The target is a putative kinase from Actinomycetes.

Target sequence: MSSSRPLVVMLCGLPGAGKTTYAQALQSDGYVRLSIDEEIWASFGRFGIDYPAEDYAAVSAEADVRLRAALRANLAAGRDTVVDYGFLSREIRDGYKALIGAAGADWALVYLKADFGLLRKRLERRKKRFDANAAFEIGSELLAGYGQRFEPPAGEGEIVAEQHLPRDVSFPKPELLRRARCQSRDS

Starting binder: QDLIEKVLNLNKGEFFKLSKKAKEEFPGSEEMKELVEEFEKDARSPSFNDDDQFDYLMKFLEIVAKN

In silico complex, binder last:
Amino acid sequence: MSSSRPLVVMLCGLPGAGKTTYAQALQSDGYVRLSIDEEIWASFGRFGIDYPAEDYAAVSAEADVRLRAALRANLAAGRDTVVDYGFLSREIRDGYKALIGAAGADWALVYLKADFGLLRKRLERRKKRFDANAAFEIGSELLAGYGQRFEPPAGEGEIVAEQHLPRDVSFPKPELLRRARCQSRDS
Amino acid sequence: QDLIEKVLNLNKGEFFKLSKKAKEEFPGSEEMKELVEEFEKDARSPSFNDDDQFDYLMKFLEIVAKN
């Protein structure tokens, strides 16, 4: 009886961690794929053309409302769903877990954990052309207002899949997701 | 603070704002100018996804490190 509950796969990871690739693989395995980027496009159109680029945060927040509605509809129809969204914030993850539980469904949180070691080495080699800190200090000043946004999952029942960038990806098999699912009553 | 992780955490809107500023801060960099112009063009597409975003963030980091 509990095995008949729809499963929502929540994909967590930074850009380039393989979220879209994994979501598409799950879609080929019968999951309905929901994507925040596709919802933004479907609801509001082209970035910088159909809405000002400066409105991207507000447009994204409205798209999240619509994505949640689409998820509820899929769960009411009994559909397994993968959500291609990033799930960088603990608050957003908790909100989706609560929504999924209220719909009588289970979730699996897949953290596509990127190893940036090779990227760091590549960038460090390039710094030898310049005073090591000058270009990065300017970059740091440019980024001063953007703050920490990624809260990596820890102790949330997440399934961790190590990714070796660029693009050496290893994804959990779909059967693992069903065995490792987190039922809503403990989330 | 890890600069690489901060940059890789940027969404499309945040990178758009940063790229405009970066063009001003690196005025002699044709690579930065080309990156910003290509990003603005590609970011309009419905097929622009997280992998595309990552590629642009990576190119940005490489240009900053070079200059």

The structures and outcomes here are all computed, so every effect on binding is a prediction that has not been tested experimentally.

D2Q+N49S ranks lower than the starting design, the running best. Binder Asp2 forms a salt bridge with target Arg120, which neutral glutamine cannot reproduce, while Asn49 has no consistent partner. Losing the charge pair is a plausible cause, but the variant cannot be placed reliably.

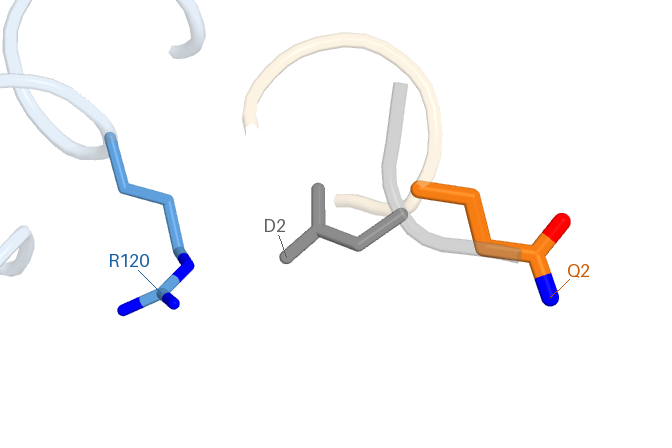
D2Q beside target Arg120, with the old side chain gray, the new one orange and target residues blue. Each close-up shows one of several predicted models, with close polar atoms joined by dashes; the text goes by what most predictions agree on, which may be fewer bonds.

A43Q+P46D+Q53I gives a large predicted loss. In the running best, binder Ala43 rests against target Phe47, Pro46 against Trp41 and Gln53 against Pro15. Polar side chains may suit those two aromatic rings poorly, though the modeled complex is too uncertain to tell.

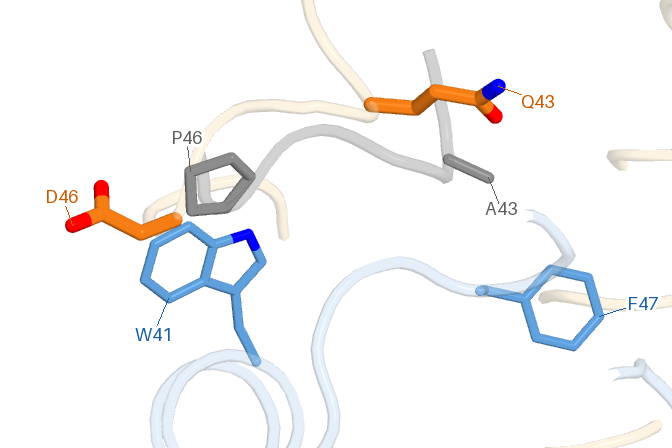
P46D and A43Q with target Trp41 and Phe47.

With K12P+P46A+N67Q, computed binding goes down. Binder Lys12 lies against target Phe47 and Tyr56, whereas proline reaches only Tyr56, and binder Ala43 also loses Phe47. Ala46 keeps target Trp41, and position 67 stays peripheral. Poorer coverage of Phe47 may be the cost.

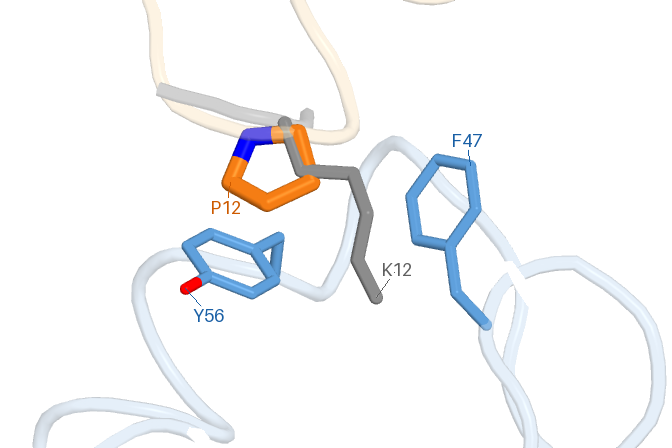
K12P with target Phe47 and Tyr56.

K17E+R44Q leaves the ranking about level and is not kept. The binder's new Gln44 touches target Ile49 as arginine does, so that contact seems not to need a charge. Position 17 trades a glancing contact with target Tyr146 for a spot near the like-charged target Glu54.

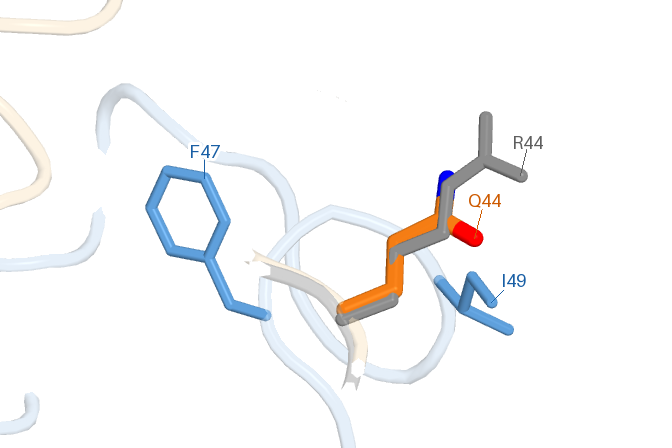
R44Q with target Phe47 and Ile49.

K12W+E14A+R44M comes out as a predicted loss, and the binder sits differently. Its Trp12 keeps target Phe47 but not Tyr56, position 14 moves from target Tyr146 to Leu142, and position 44 from Ile49 to Arg46. With the whole binder shifted, no single substitution can be blamed.

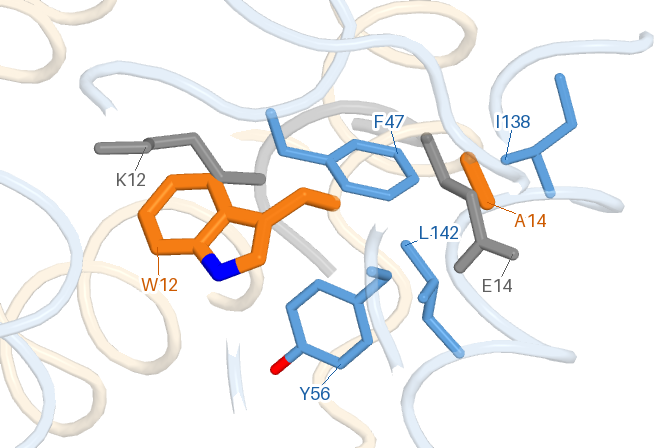
E14A and K12W with target Phe47, Tyr56, Ile138 and Leu142, the old binder laid onto the new pose.

A22M+A43V+Q53L makes no real difference to computed binding, so the starting design stays. Binder Val43 takes over alanine's contact with target Phe47. Leu53 only grazes target Pro15, and Met22 loses alanine's faint touch on target Leu142. The added hydrophobic bulk apparently finds little to bury itself against.

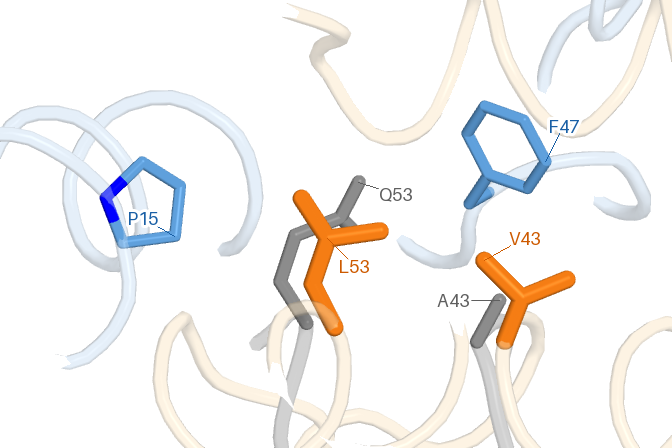
A43V and Q53L with target Pro15 and Phe47.

I4K+E25V+D50V ranks far lower, with no dependable placement. Binder Ile4 normally lies against target Arg120 and Leu123, where lysine would bring like charges together. Valine at 50 cannot replace aspartate's salt bridge to target Lys19, and Glu25, which touches target Leu142, changes too. Any of these could contribute.

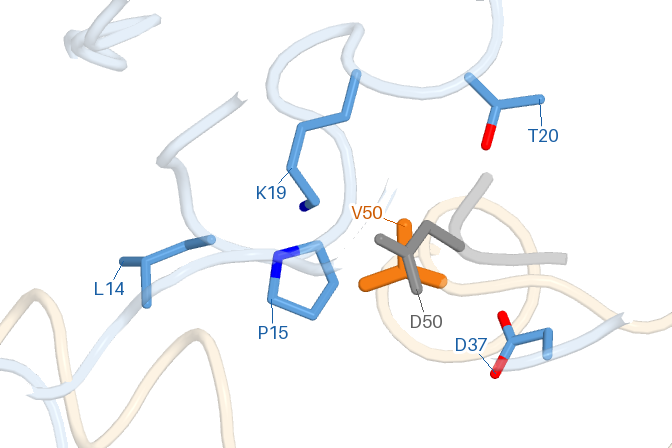
D50V laid onto the earlier pose, with target Leu14, Pro15, Lys19, Thr20 and Asp37.

For I4R+L61K+K66N, the predicted loss is large and the binding mode unresolved. Binder Ile4 and Leu61 both cover target Leu123, while Lys66 just brushes target Arg126 and Phe130. Swapping hydrophobic side chains for positive ones probably works badly on an arginine-rich target helix.

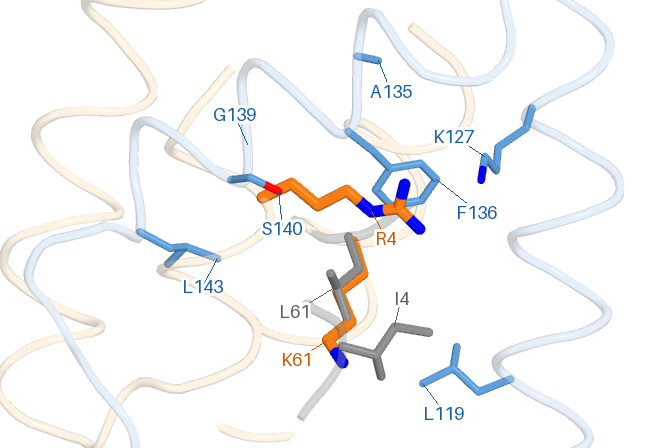
L61K and I4R laid onto the earlier pose, with target residues including Leu119, Lys127, Phe136 and Leu143.

L10F+E14H+A22T sends computed binding sharply down. In the running best, binder Leu10 fits against target Leu143 and Tyr146, Glu14 also leans on Tyr146, and Ala22 is marginal. The new rings might crowd that tyrosine, but there is no trustworthy model to check.

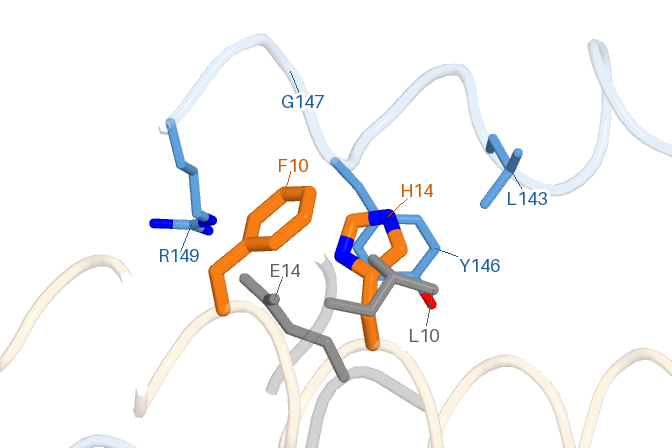
E14H and L10F laid onto the earlier pose, with target Leu143, Tyr146, Gly147 and Arg149.

E40F+R44Q brings a large predicted gain and becomes the running best. Binder Glu40 has no stable partner, but phenylalanine there spreads across target Phe47, Gly48 and Ile49, a loop well suited to a nonpolar ring. Gln44 keeps Ile49, adds target Arg46 and makes a backbone hydrogen bond with target Trp41. Since R44Q changes little when paired with K17E, Phe40 is the likelier driver, although the two may cooperate.

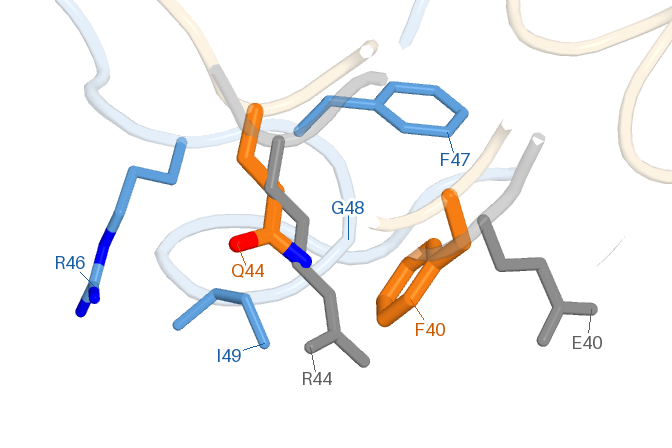
R44Q and E40F with target Arg46, Phe47, Gly48 and Ile49.

K12L+F16V+F40N ranks far below this new running best. All three original binder residues touch target Phe47, and Phe16 also meets target Ala53. The variant has no clear placement, but removing both aromatic rings plausibly strips away much of the packing around Phe47.

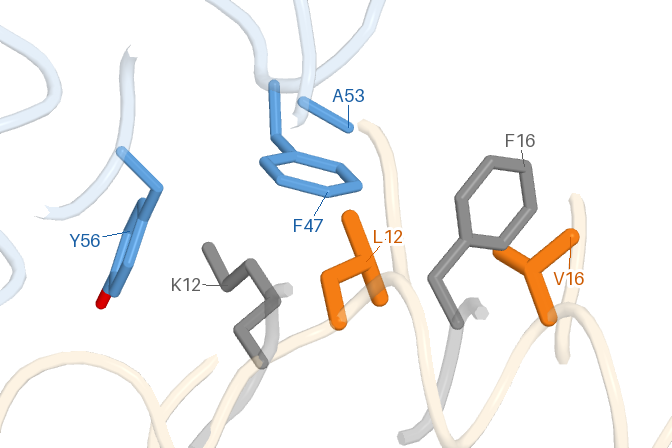
K12L and F16V with target Phe47, Ala53 and Tyr56.

K12L+E25A+P46N is a predicted loss. Binder Leu12 still meets target Phe47 and Tyr56, and Asn46 still meets Trp41. Ala25 gives up glutamate's contact, now with target Ile138, and the salt bridge from binder Glu62 to target Arg122 disappears. Those losses may matter more than the change at 12.

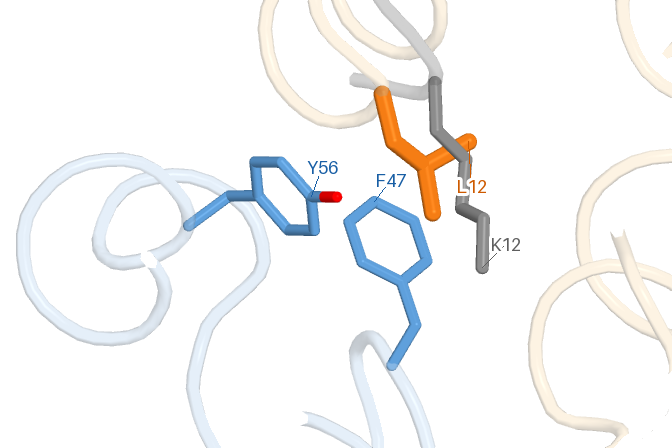
K12L with target Phe47 and Tyr56.

Computed binding drops with E5D+K6F+F40Y. Binder Tyr40 hydrogen-bonds to the backbone of target Gly48 but loses phenylalanine's contacts with Phe47 and Ile49. Phe6 moves from target Leu143 to Gly139 and Leu142, and binder Leu10 loses Leu143 too. Asp5 gains a salt bridge to target Arg120, yet the new polar bonds apparently fail to repay the lost packing.

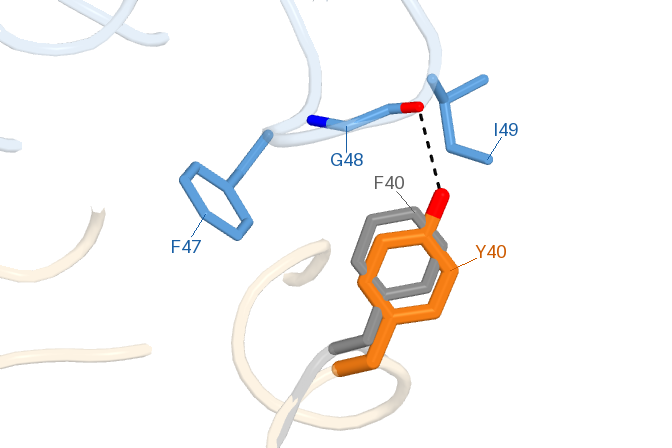
F40Y with target Phe47, Gly48 and Ile49.

N9Q+E25K+N67Q ranks higher and is carried forward. Binder Gln9 keeps asparagine's hydrogen bond to the backbone of target Phe150 and, being longer, also packs against that residue. Lys25 touches target Ile138 as glutamate does, and Gln67 has no lasting contact. That points toward position 9, though it is not tested alone.

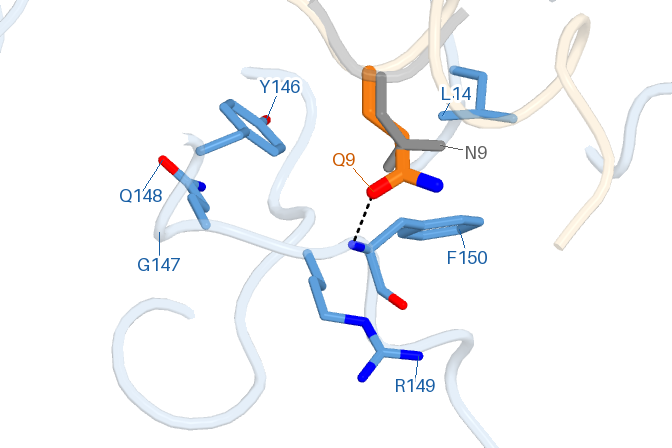
N9Q with target Leu14 and Tyr146 through Phe150.

L8M+A65I ranks about even, leaving the running best in place. Binder Met8 keeps leucine's contact with target Phe116. Ile65 reaches target Leu123, Arg126 and Lys127, where alanine only skims Phe130. The contacts do not explain why this extra packing earns nothing.

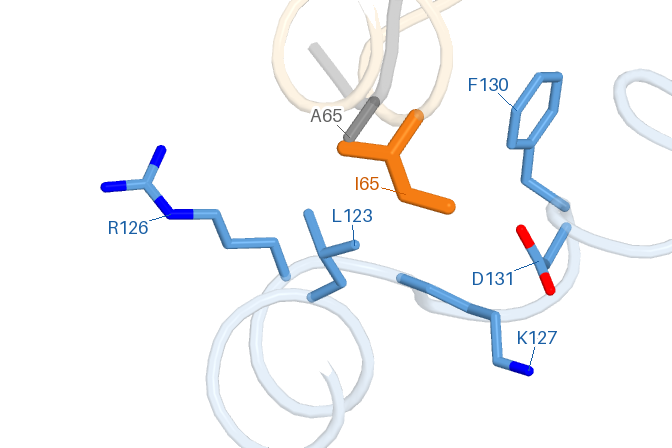
A65I with target Leu123, Arg126, Lys127, Phe130 and Asp131.

A large predicted loss follows E14I+L18N+L57V, and the binder's position becomes uncertain. In the running best, its Glu14 touches target Tyr146, Leu18 touches Leu142, and Leu57 touches Pro15. Asparagine is a poor partner for a leucine and valine has less reach, so several contacts may suffer together.

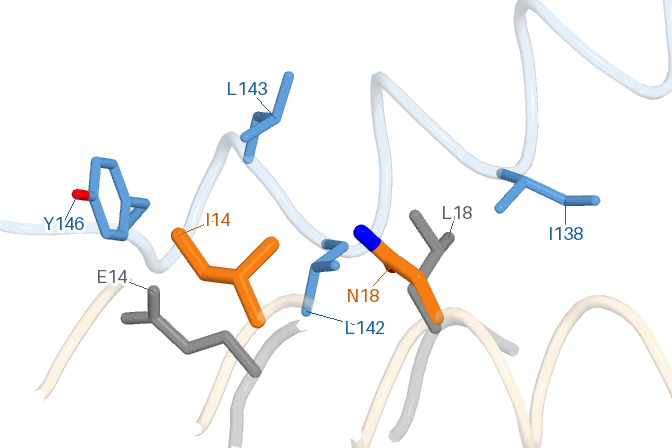
L18N and E14I laid onto the earlier pose, with target Ile138, Leu142, Leu143 and Tyr146.

With K6A+D50S+M58E, computed binding goes up, making it the running best. Binder Ser50 keeps target Pro15 and replaces the salt bridge to Lys19 with a hydrogen bond, removing a negative charge near target Asp37. Glu58 keeps methionine's contact with target Leu119 and adds a salt bridge to Arg122. Ala6 has less contact with target Leu143 than lysine. Better charge matching at 50, 58 or both is a reasonable explanation.

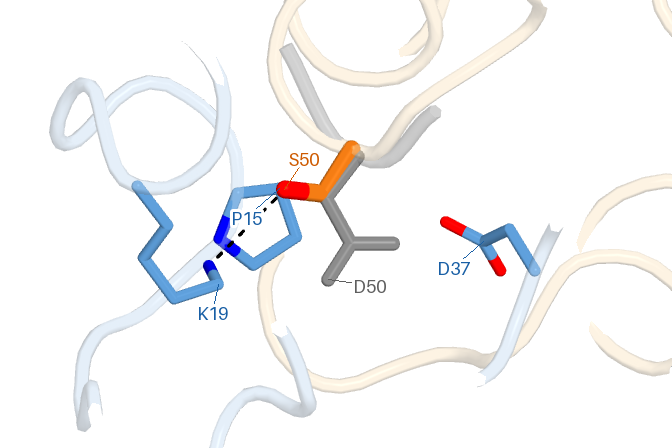
D50S with target Pro15, Lys19 and Asp37.

K12I+E14I ranks far lower and yields no convincing complex. The binder's Lys12 and Glu14 lie against target Phe47, Tyr56 and Tyr146. Isoleucine branches close to the backbone and may not reproduce the fit of those flexible side chains against the rings.

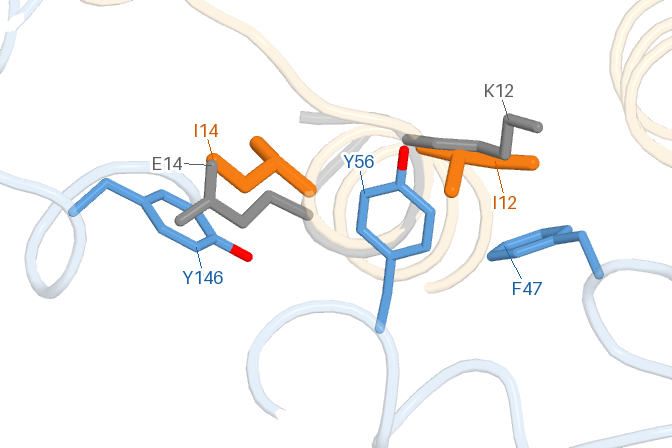
E14I and K12I laid onto the earlier pose, with target Phe47, Tyr56 and Tyr146.

The best design overall carries K6A+N9Q+E25K+E40F+R44Q+D50S+M58E+N67Q. It ranks far above the start, and its predicted interface is confident.

Final binder: QDLIEAVLQLNKGEFFKLSKKAKEKFPGSEEMKELVEEFFKDAQSPSFNSDDQFDYLEKFLEIVAKQ

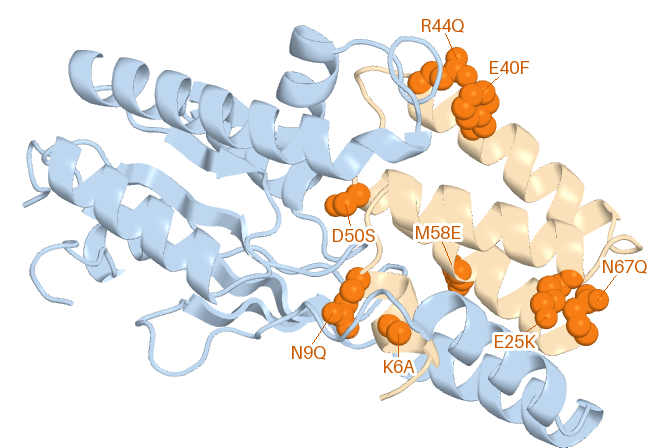
The final complex, with the target pale blue, the binder pale orange and the changed side chains as orange spheres.

The predictions favor a binder that surrounds target Phe47 and its loop, using phenylalanine at 40 and 16, a small nonpolar residue at 43, and glutamine at 44. Binder Lys12, Glu14 and Pro46 lie against target aromatics, and every variant replacing one ranks lower, though always with other substitutions present. Hydrophobic side chains are favored at binder positions 4 and 61 for target Leu123, at 10 for Tyr146, at 18 for Leu142 and at 57 for Pro15.

Among polar contacts, the models favor acidic binder residues at 2, 58 and 62 facing target Arg120 and Arg122, a small neutral hydrogen bonder at 50 between target Lys19 and Asp37, and glutamine at 9 for the backbone around target Phe150. They argue against positive charge at 4 or 61, against trading Phe40's packing for a polar group, and against expecting hydrophobic bulk at 22, 53 or 65 to help by itself.